# Side-chain swaps in a nanobody against a PIN domain protein

The starting design was a nanobody (VHH) that set all three CDR loops against a largely helical surface of a PIN domain-containing protein from Pseudomonadota.

Target sequence: MRVILDTNILLSGLLSPCGLPARLIDAWLDRRFVLVSHPIQIDEFRTVSRRDKIRNLVRPSEAGRLVNQIAALAEMPSRLPQVQRSRDPRDDFLLALCEAGSADRLVTGDKDDLLSLRHHGASRIVTAATFAKEIDL

Starting nanobody: QVQLAETGGGLVQPGGARTLSCAASESDFDIVAMGWYRQAPGKPRELVAEISNRDIIKYGDSLKGRFTISRDNAANTVNLQMNNLAPEDTALYYCNAAELKNTDLEEYWGQGTQVTVSS

The predicted pose of the binder on its target:
Amino acid sequence: MRVILDTNILLSGLLSPCGLPARLIDAWLDRRFVLVSHPIQIDEFRTVSRRDKIRNLVRPSEAGRLVNQIAALAEMPSRLPQVQRSRDPRDDFLLALCEAGSADRLVTGDKDDLLSLRHHGASRIVTAATFAKEIDL
Amino acid sequence: QVQLAETGGGLVQPGGARTLSCAASESDFDIVAMGWYRQAPGKPRELVAEISNRDIIKYGDSLKGRFTISRDNAANTVNLQMNNLAPEDTALYYCNAAELKNTDLEEYWGQGTQVTVSS
């Protein structure tokens, strides 16, 4: 199964090591699914992890370690199609990554705009809770 | 929603000590940080101390090492030990908590407890 984890899911995994996002990251590292990512997502993750209150809650070494794991282990499609399906460029990027990476799932937090689409092509758009249940976490 | 109950305020003499305590109500989500802010009359609210659920601590710039924060994650309580208090420490002290609700970080505030340092 080929899966995209939204940037906020990745960040939440560092903020709460016992929470569901952290368990999804561990499931990926245990090879329960293939993570699809992109250098644009890595850059977004670095930027968000350095903002304001988040910077005080996540050690730079933890953020750097996750970035290194994604860069080494995730599948990284090189070419992204043009997608304009939402008003948020970050949502359109994730949808483009769904196409380029042939993702089965796009896992996101509580973003109503993205979840309301339900699908992008063959990719189902689901919450972390729904995906965790699908893989018996 | 998370509710915060502050205790420990009051009147203290210069050079004295005080411990503030704050308890958060039970939550289905992780409270990833708790801490204290203060606001003196005519001044903006400022960070005093913050501690994460992973023991990452940050102190406000003006405290000169006189304050110590600690947290009991099982009880969802945070304590602020204040030593060598001076009149400049007179303020309304607010408990703050950050809850990670799925991927959203939401902050909650107590009603404040007054600490008054008088000569």
């Amino acid at each position: 199964m080929r899966v995209i984890l939204d940037t906020n899911i990745l960040l939440s995994g560092l903020l709460s090591p016992c929470g569901l996002p952290a368990r999804l990251i561990d499931a990926w590292l245990d090879r329960r699914f293939v993570l699809v990512s992109h250098p644009i997502q890595i850059d977004e993750f670095r930027t968000v992890s350095r903002r304001d209150k988040i910077r005080n809650l996540v050690r730079p070494s933890e953020a750097g370690r996750l970035v290194n794991q994604i860069a080494a282990l995730a599948e990284m499609p090189s070419r992204l199609p043009q997608v304009q399906r939402s008003r948020d460029p970050r949502d359109d990027f994730l949808l483009a990554l769904c196409e380029a990476g042939s993702a089965d799932r796009l896992v996101t937090g509580d973003k109503d705009d993205l979840l309301s689409l339900r699908h992008h092509g063959a990719s189902r758009i689901v919450t972390a809770a729904t995906f965790a249940k699908e893989i018996d976490l | 929603q998370v509710q915060l109950a502050e205790t420990g305020g009051g009147l203290v003499q210069p050079g004295g000590a005080r411990t503030l305590s704050c308890a958060a109500s039970e939550s289905d989500f992780d409270i990833v940080a708790m801490g204290w802010y203060r606001q003196a009359p005519g001044k903006p609210r400022e960070l005093v101390a913050e501690i994460s659920n992973r023991d990452i601590i940050k102190y406000g710039d003006s405290l000169k090492g006189r304050f110590t924060i600690s947290r009991d994650n099982a009880a969802n309580t945070v304590n602020l030990q204040m030593n060598n208090l001076a009149p400049e420490d007179t303020a309304l002290y607010y408990c703050n908590a950050a809850e990670l609700k799925n991927t959203d970080l939401e902050e909650y505030w107590g009603q404040g407890t007054q600490v008054t340092v008088s000569s």

Residues are numbered sequentially along each chain, not by an antibody scheme. All structures were computed, and the effects on binding are computational predictions that have not been measured experimentally.

In CDR1, Asp30 hydrogen-bonded to target Ser16. In CDR2, Arg54 bonded to the target backbone at Leu14 and Leu57 and paired with Glu62, but lay near the similarly charged Arg59. CDR3 placed Leu100 against target Ser12 and Leu15, and Thr103 against Asn8 and Ile9. Binder Glu50 and Glu107 formed salt bridges with target Lys53. Each variant was built on the running best and compared with it.

## N53A and R54W

With N53A and R54W, the modelled interaction got stronger, and the pair was carried forward. Binder residue 53 only grazed target Leu15, Ser16 and Pro17 in either form. Trp54 kept the bond to the target's Leu14 backbone and lay against Pro17, Val58 and Glu62, giving up the salt bridge but also the charge conflict with Arg59. A broad neutral ring may suit this patch, although neither swap was isolated. The pose shifted, bringing binder Val32 onto target Leu15 and Leu57 and parting binder Glu50 from target Lys53.

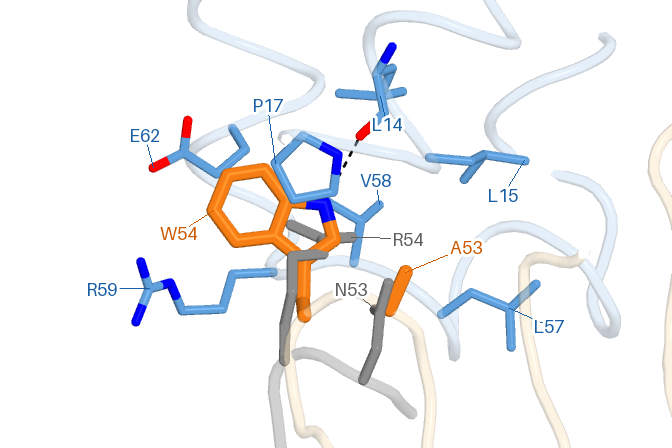
R54W and N53A, with old side chains gray, new ones orange and target residues, including Leu14, Pro17, Val58 and Glu62, blue. Throughout, dashed lines are the polar contacts of just the one model drawn; a bond that most other predictions lack is treated as absent in the text.

## L105W

L105W made the modelled interaction far weaker. Binder Leu105 had rested against target Lys53, Ile54 and Leu57, whereas the tryptophan variant could not be placed reliably. The indole was probably too large for a space that accommodated leucine.

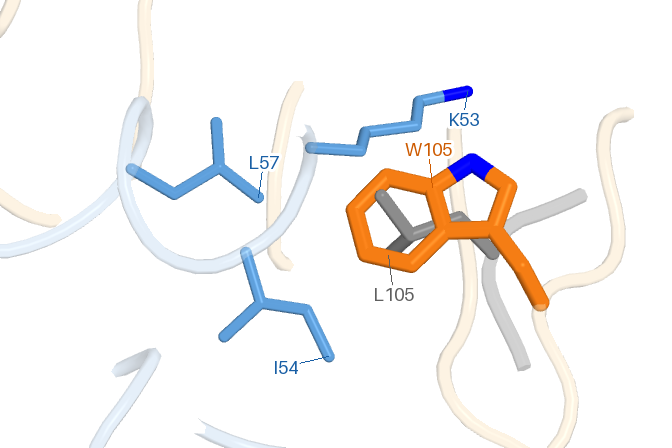
L105W beside target Lys53, Ile54 and Leu57.

## F29R

The modelled interaction strengthened with F29R, which joined the running best. Neither side chain held a steady contact with the target, although binder Asp30 regained a hydrogen bond to target Ser16. Attraction toward the target's acidic Asp110 is conceivable, but the contacts at position 29 did not explain the gain.

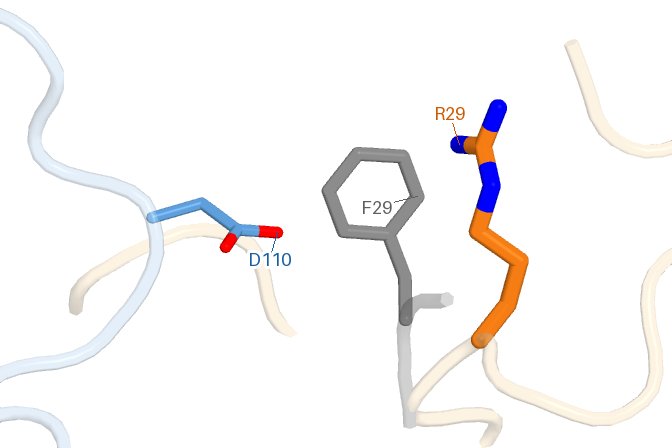
F29R shown with target Asp110.

## A53P

After A53P, the modelled interaction was much weaker. Binder Ala53 had only brushed target Leu15, Ser16 and Pro17, yet proline left the complex without a dependable arrangement. Proline restricts the backbone and removes its amide hydrogen, so it may have distorted the turn carrying binder Trp54.

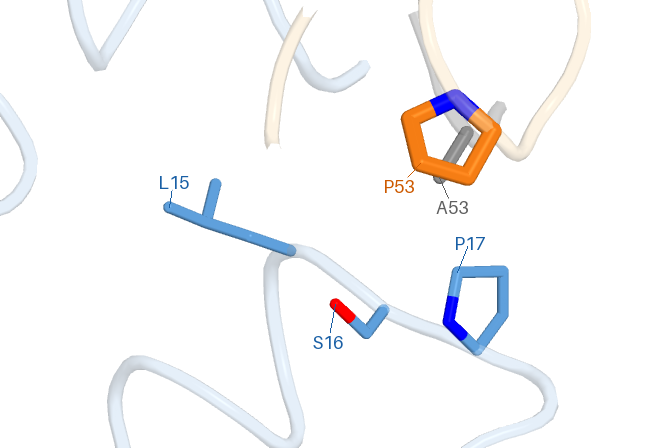
A53P laid onto the earlier design's pose, with target Leu15, Ser16 and Pro17.

## S52L and N102L

Together, S52L and N102L weakened the modelled interaction greatly. Binder Leu52 still touched target Leu57 but lacked serine's hydrogen bond to its backbone. Binder residue 102 lost its bond to target Asn8 and, in a different pose, met Ile40, Arg90 and Phe93. Either missing polar contact could have helped to orient the nanobody.

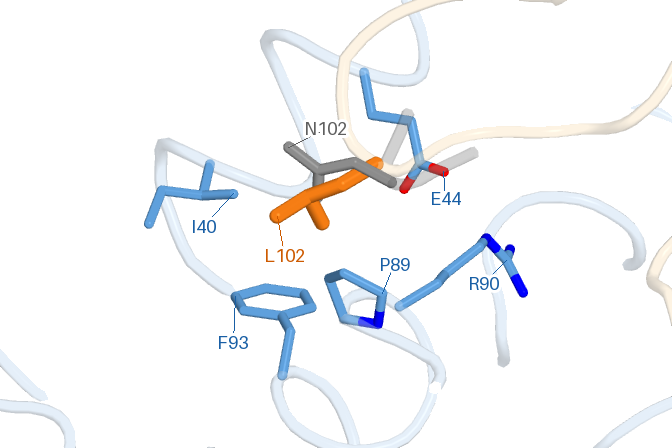
N102L with the old binder laid onto the new pose, near target Ile40, Arg90 and Phe93.

## A33G and D104Y

The variant carrying A33G and D104Y had a weaker modelled interaction. Binder residue 33 remained marginal to target Leu57. Tyr104 replaced aspartate's salt bridge to target Arg51 with a hydrogen bond and packing, while binder Trp54 came away from target Val58 and Glu62. Lost charge pairing or glycine's flexibility may have been responsible.

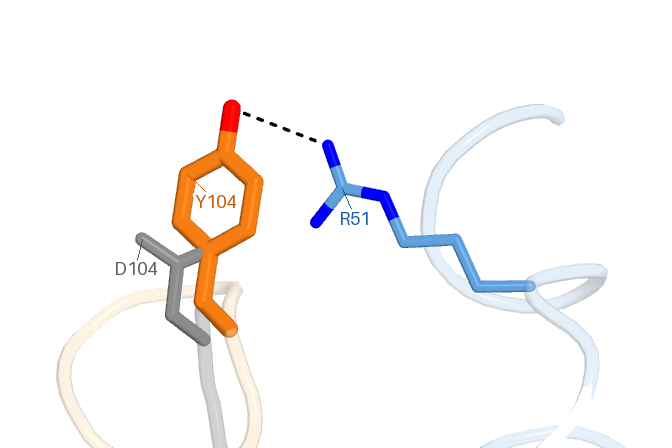
D104Y beside target Arg51.

## S52D

S52D left the modelled interaction weaker. Binder Ser52 had sat against target Leu57 and bonded to its backbone, but aspartate hardly reached it. Binder Trp54 and Ile56 also lost contact with target Val58. A carboxylate cannot donate a hydrogen bond as a hydroxyl can, which plausibly loosened CDR2.

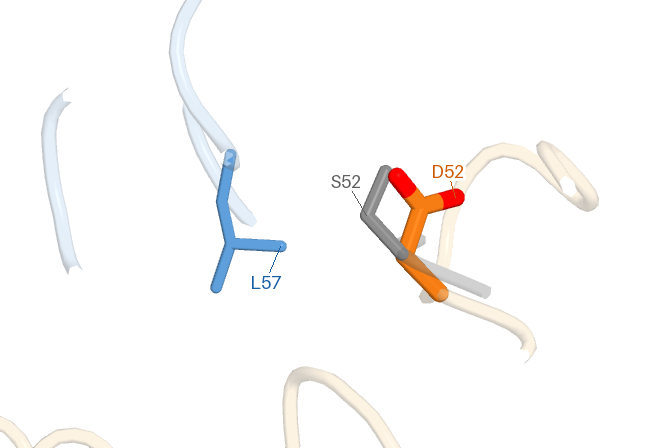
S52D beside target Leu57.

## N102K and T103L

The modelled interaction was essentially unchanged by N102K and T103L, and neither was retained. Binder Lys102 lost asparagine's bond to target Asn8 and only skirted Asp110 and Asp112. Leu103 kept threonine's contacts and extended to target Thr7, Glu44 and Arg90. Broader packing may have offset the lost bond.

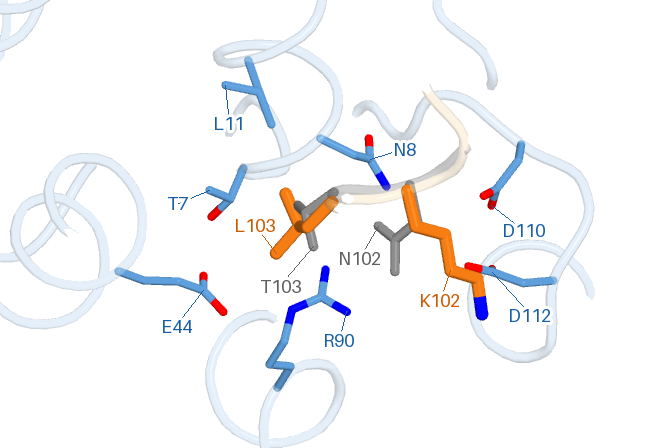
T103L and N102K among target residues including Thr7, Asn8, Glu44, Arg90 and Asp110.

## N102H

N102H alone produced a far weaker modelled interaction. The binder's hydrogen bond to target Asn8 disappeared, leaving histidine in glancing contact with Asn8, Leu11 and Asp110. Although histidine can form hydrogen bonds, its ring apparently could not reproduce the amide's geometry here.

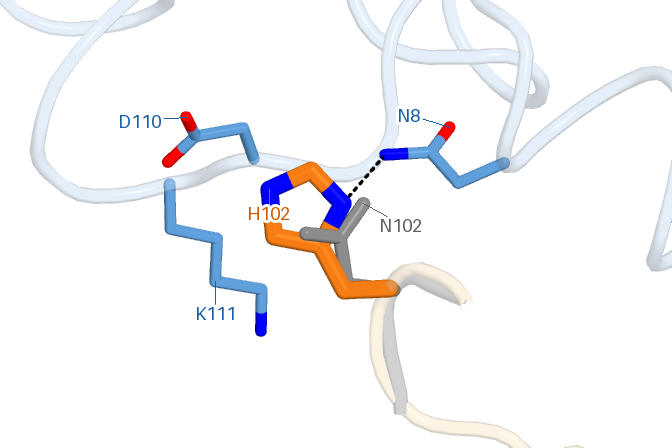
N102H with target Asn8, Asp110 and Lys111.

## D30K

Under D30K, the modelled interaction became much weaker. Binder Asp30 had hydrogen-bonded to target Ser12 and Ser16, and no trustworthy placement emerged with lysine. The long cationic side chain may have fitted poorly against these small residues, particularly next to binder Arg29.

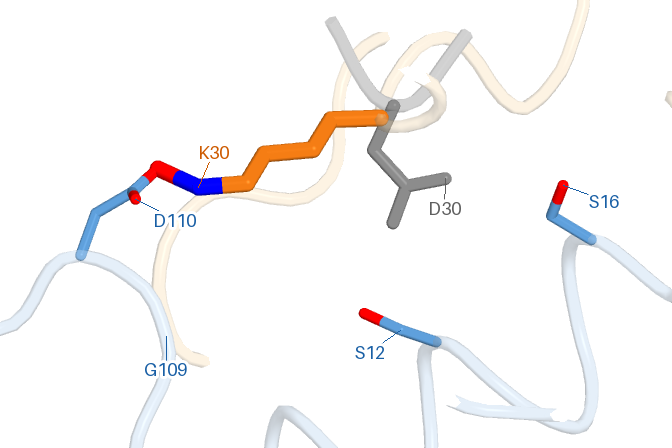
D30K with target Ser12, Ser16, Gly109 and Asp110.

## W54R and N102R

W54R with N102R left the modelled interaction about level, so the running best stood. Binder Arg54 retained contact with target Leu14, Pro17 and Val58 and restored the Glu62 salt bridge. Arg102 exchanged the bond to target Asn8 for a salt bridge to Asp88, close to the positive Arg90 and Lys111. Both swaps may have been tolerated, or their effects may have cancelled.

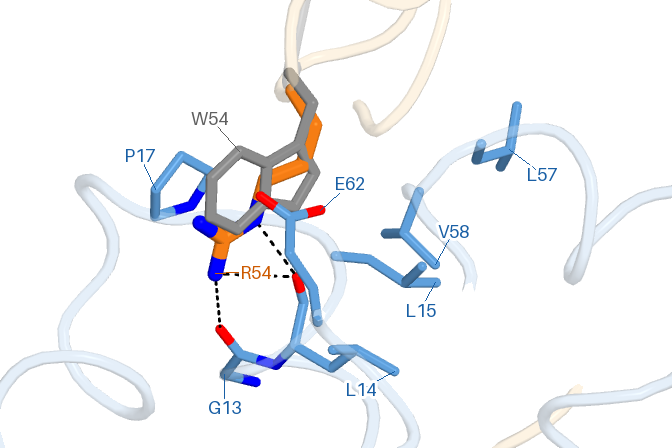
W54R among target residues including Gly13, Leu14, Pro17, Val58 and Glu62.

## N102T and L105W

A far weaker modelled interaction followed N102T and L105W. Binder Asn102 had bonded to target Asn8, and Leu105 had lain against target Lys53 and Ile54. The new arrangement was too uncertain to interpret. Since L105W had behaved similarly alone, the tryptophan may have sufficed to cause the loss.

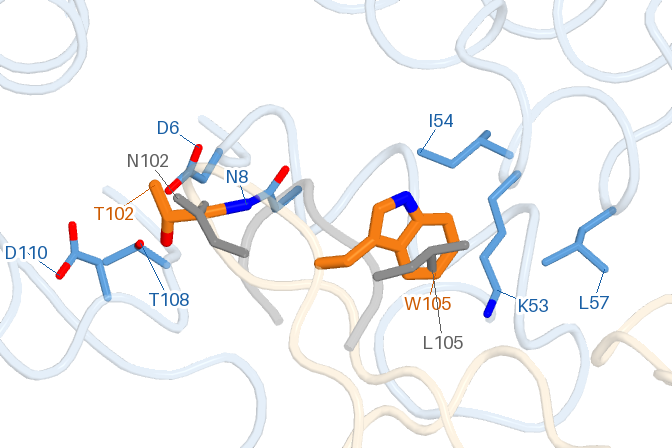
N102T and L105W with target residues including Asn8, Lys53, Ile54 and Leu57.

## I31M and L105I

Combining I31M and L105I weakened the modelled interaction. Binder residue 31 lost its faint contact with target Ser16, and neighbouring Asp30 lost its bonds to target Ser12 and Ser16. Ile105 still met target Ile54 but no longer Lys53. The cost could have come from a disturbed CDR1 or from isoleucine's different branching.

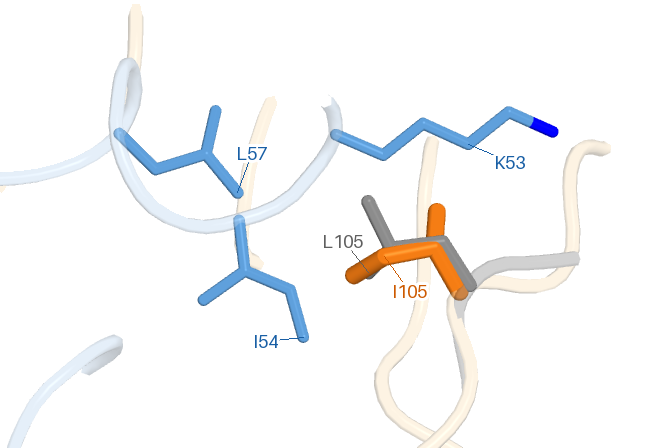
L105I beside target Lys53, Ile54 and Leu57.

## N102S

The modelled interaction got weaker with N102S. Serine stayed at the fringe of target Asn8, Leu11 and Lys111, probably too short to make asparagine's hydrogen bond. An added contact between binder Leu105 and target Leu57 did not compensate.

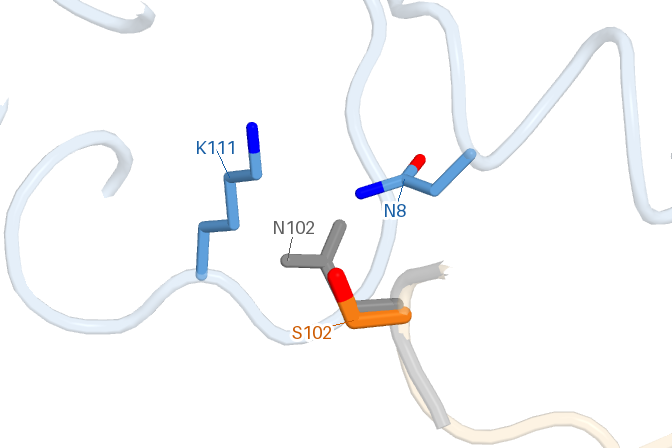
N102S with target Asn8 and Lys111.

## S52N and D104T

S52N and D104T gave a weaker modelled interaction. Binder Asn52 preserved the bond and packing at target Leu57, whereas Thr104 lost the salt bridge to target Arg51. Binder Ile56 also left target Arg59. The missing charge pair is a plausible cause, though the swaps were not separated.

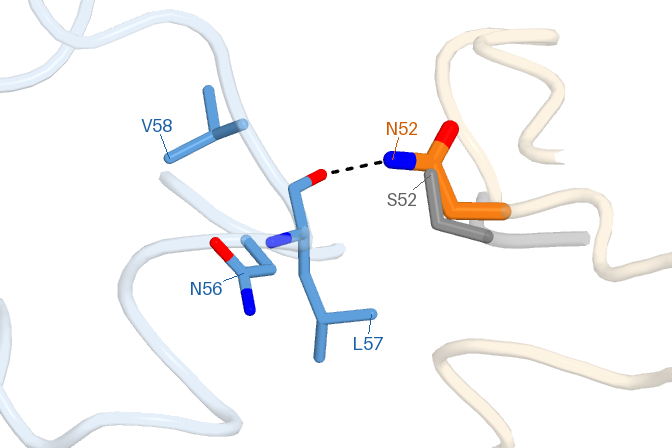
S52N beside target Asn56, Leu57 and Val58.

## D30P and T103L

With D30P and T103L, the modelled interaction grew stronger, and this variant became the running best. Binder Pro30 traded aspartate's hydrogen bonds for close contact with target Ser16 and Pro21. Leu103 added target Thr7 and Glu44 to its packing while leaving Leu11, and its backbone bonded to Asn8 as well as Arg51.

Binder Arg29 now paired with target Asp110, although Asn102 lost its side-chain bond to target Asn8 and Asp104 its salt bridge to target Arg51. A stiffer CDR1 and fuller CDR3 packing may have outweighed these losses, but neither swap can be credited alone.

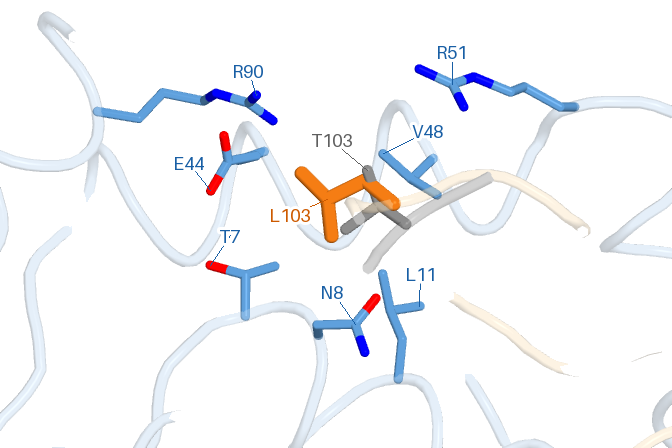
T103L among target residues including Thr7, Asn8, Glu44, Val48 and Arg51.

## I56S and L100N

I56S and L100N sharply weakened the modelled interaction. Binder Ser56 lost isoleucine's hold on target Val58 and Arg59, and Ser52 detached from target Leu57. Binder Asn100 stayed against target Leu11 and Leu15 and made side-chain hydrogen bonds to Asn8 and Ser12. These bonds apparently could not repay the loss of nonpolar packing and the cost of burying an amide.

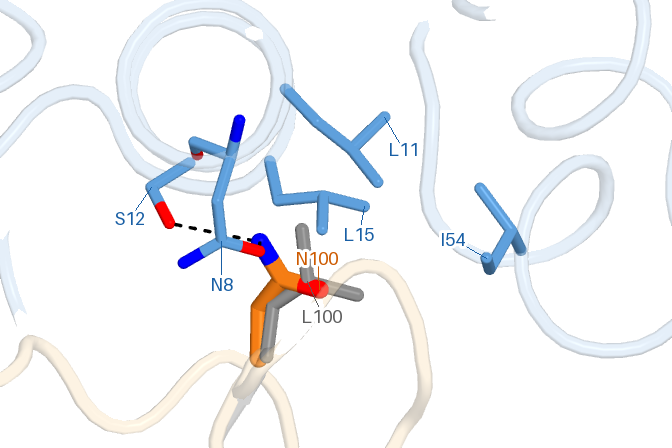
L100N with target Asn8, Leu11, Ser12, Leu15 and Ile54.

## F29R, D30P, N53A, R54W and T103L combined

The best design overall carried these five swaps. Its modelled interaction was far stronger than that of the starting nanobody, and its interface was predicted with confidence.

Final nanobody: QVQLAETGGGLVQPGGARTLSCAASESDRPIVAMGWYRQAPGKPRELVAEISAWDIIKYGDSLKGRFTISRDNAANTVNLQMNNLAPEDTALYYCNAAELKNLDLEEYWGQGTQVTVSS

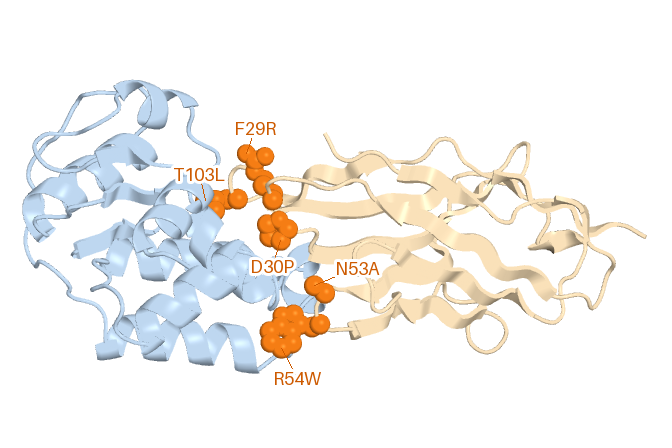
The whole final complex, with the target pale blue, the binder pale orange and side chains that differ from the start as orange spheres.

In CDR3, the predictions favored leucine at three binder positions: 100 against target Asn8, Leu11 and Leu15; 103 against Thr7, Asn8, Glu44 and Val48; and 105 against Lys53, Ile54 and Leu57. Asparagine fared better than histidine or serine at binder position 102, although it ultimately bonded to target Asn8 and Asp110 through its backbone.

In CDR2, they favored a small hydrogen-bond donor at 52 for the target's Leu57 backbone, alanine at 53, and isoleucine at 56 against target Val58 and Arg59. Position 54 suited a large side chain able to bond to the target's Leu14 backbone and cover Pro17, with tryptophan retained and arginine a possible alternative. In CDR1, the preferred combination placed Arg29 by target Asp110, Pro30 against Ser16 and Pro21, and Val32 on Leu15.

Single swaps also argued against lysine at binder position 30, aspartate at 52, proline at 53 and tryptophan at 105. Paired swaps argued less directly against replacing Asp104 or making positions 56 and 100 polar. Overall, the predictions favored closely fitting nonpolar side chains, supported by hydrogen bonds involving the backbone of either partner.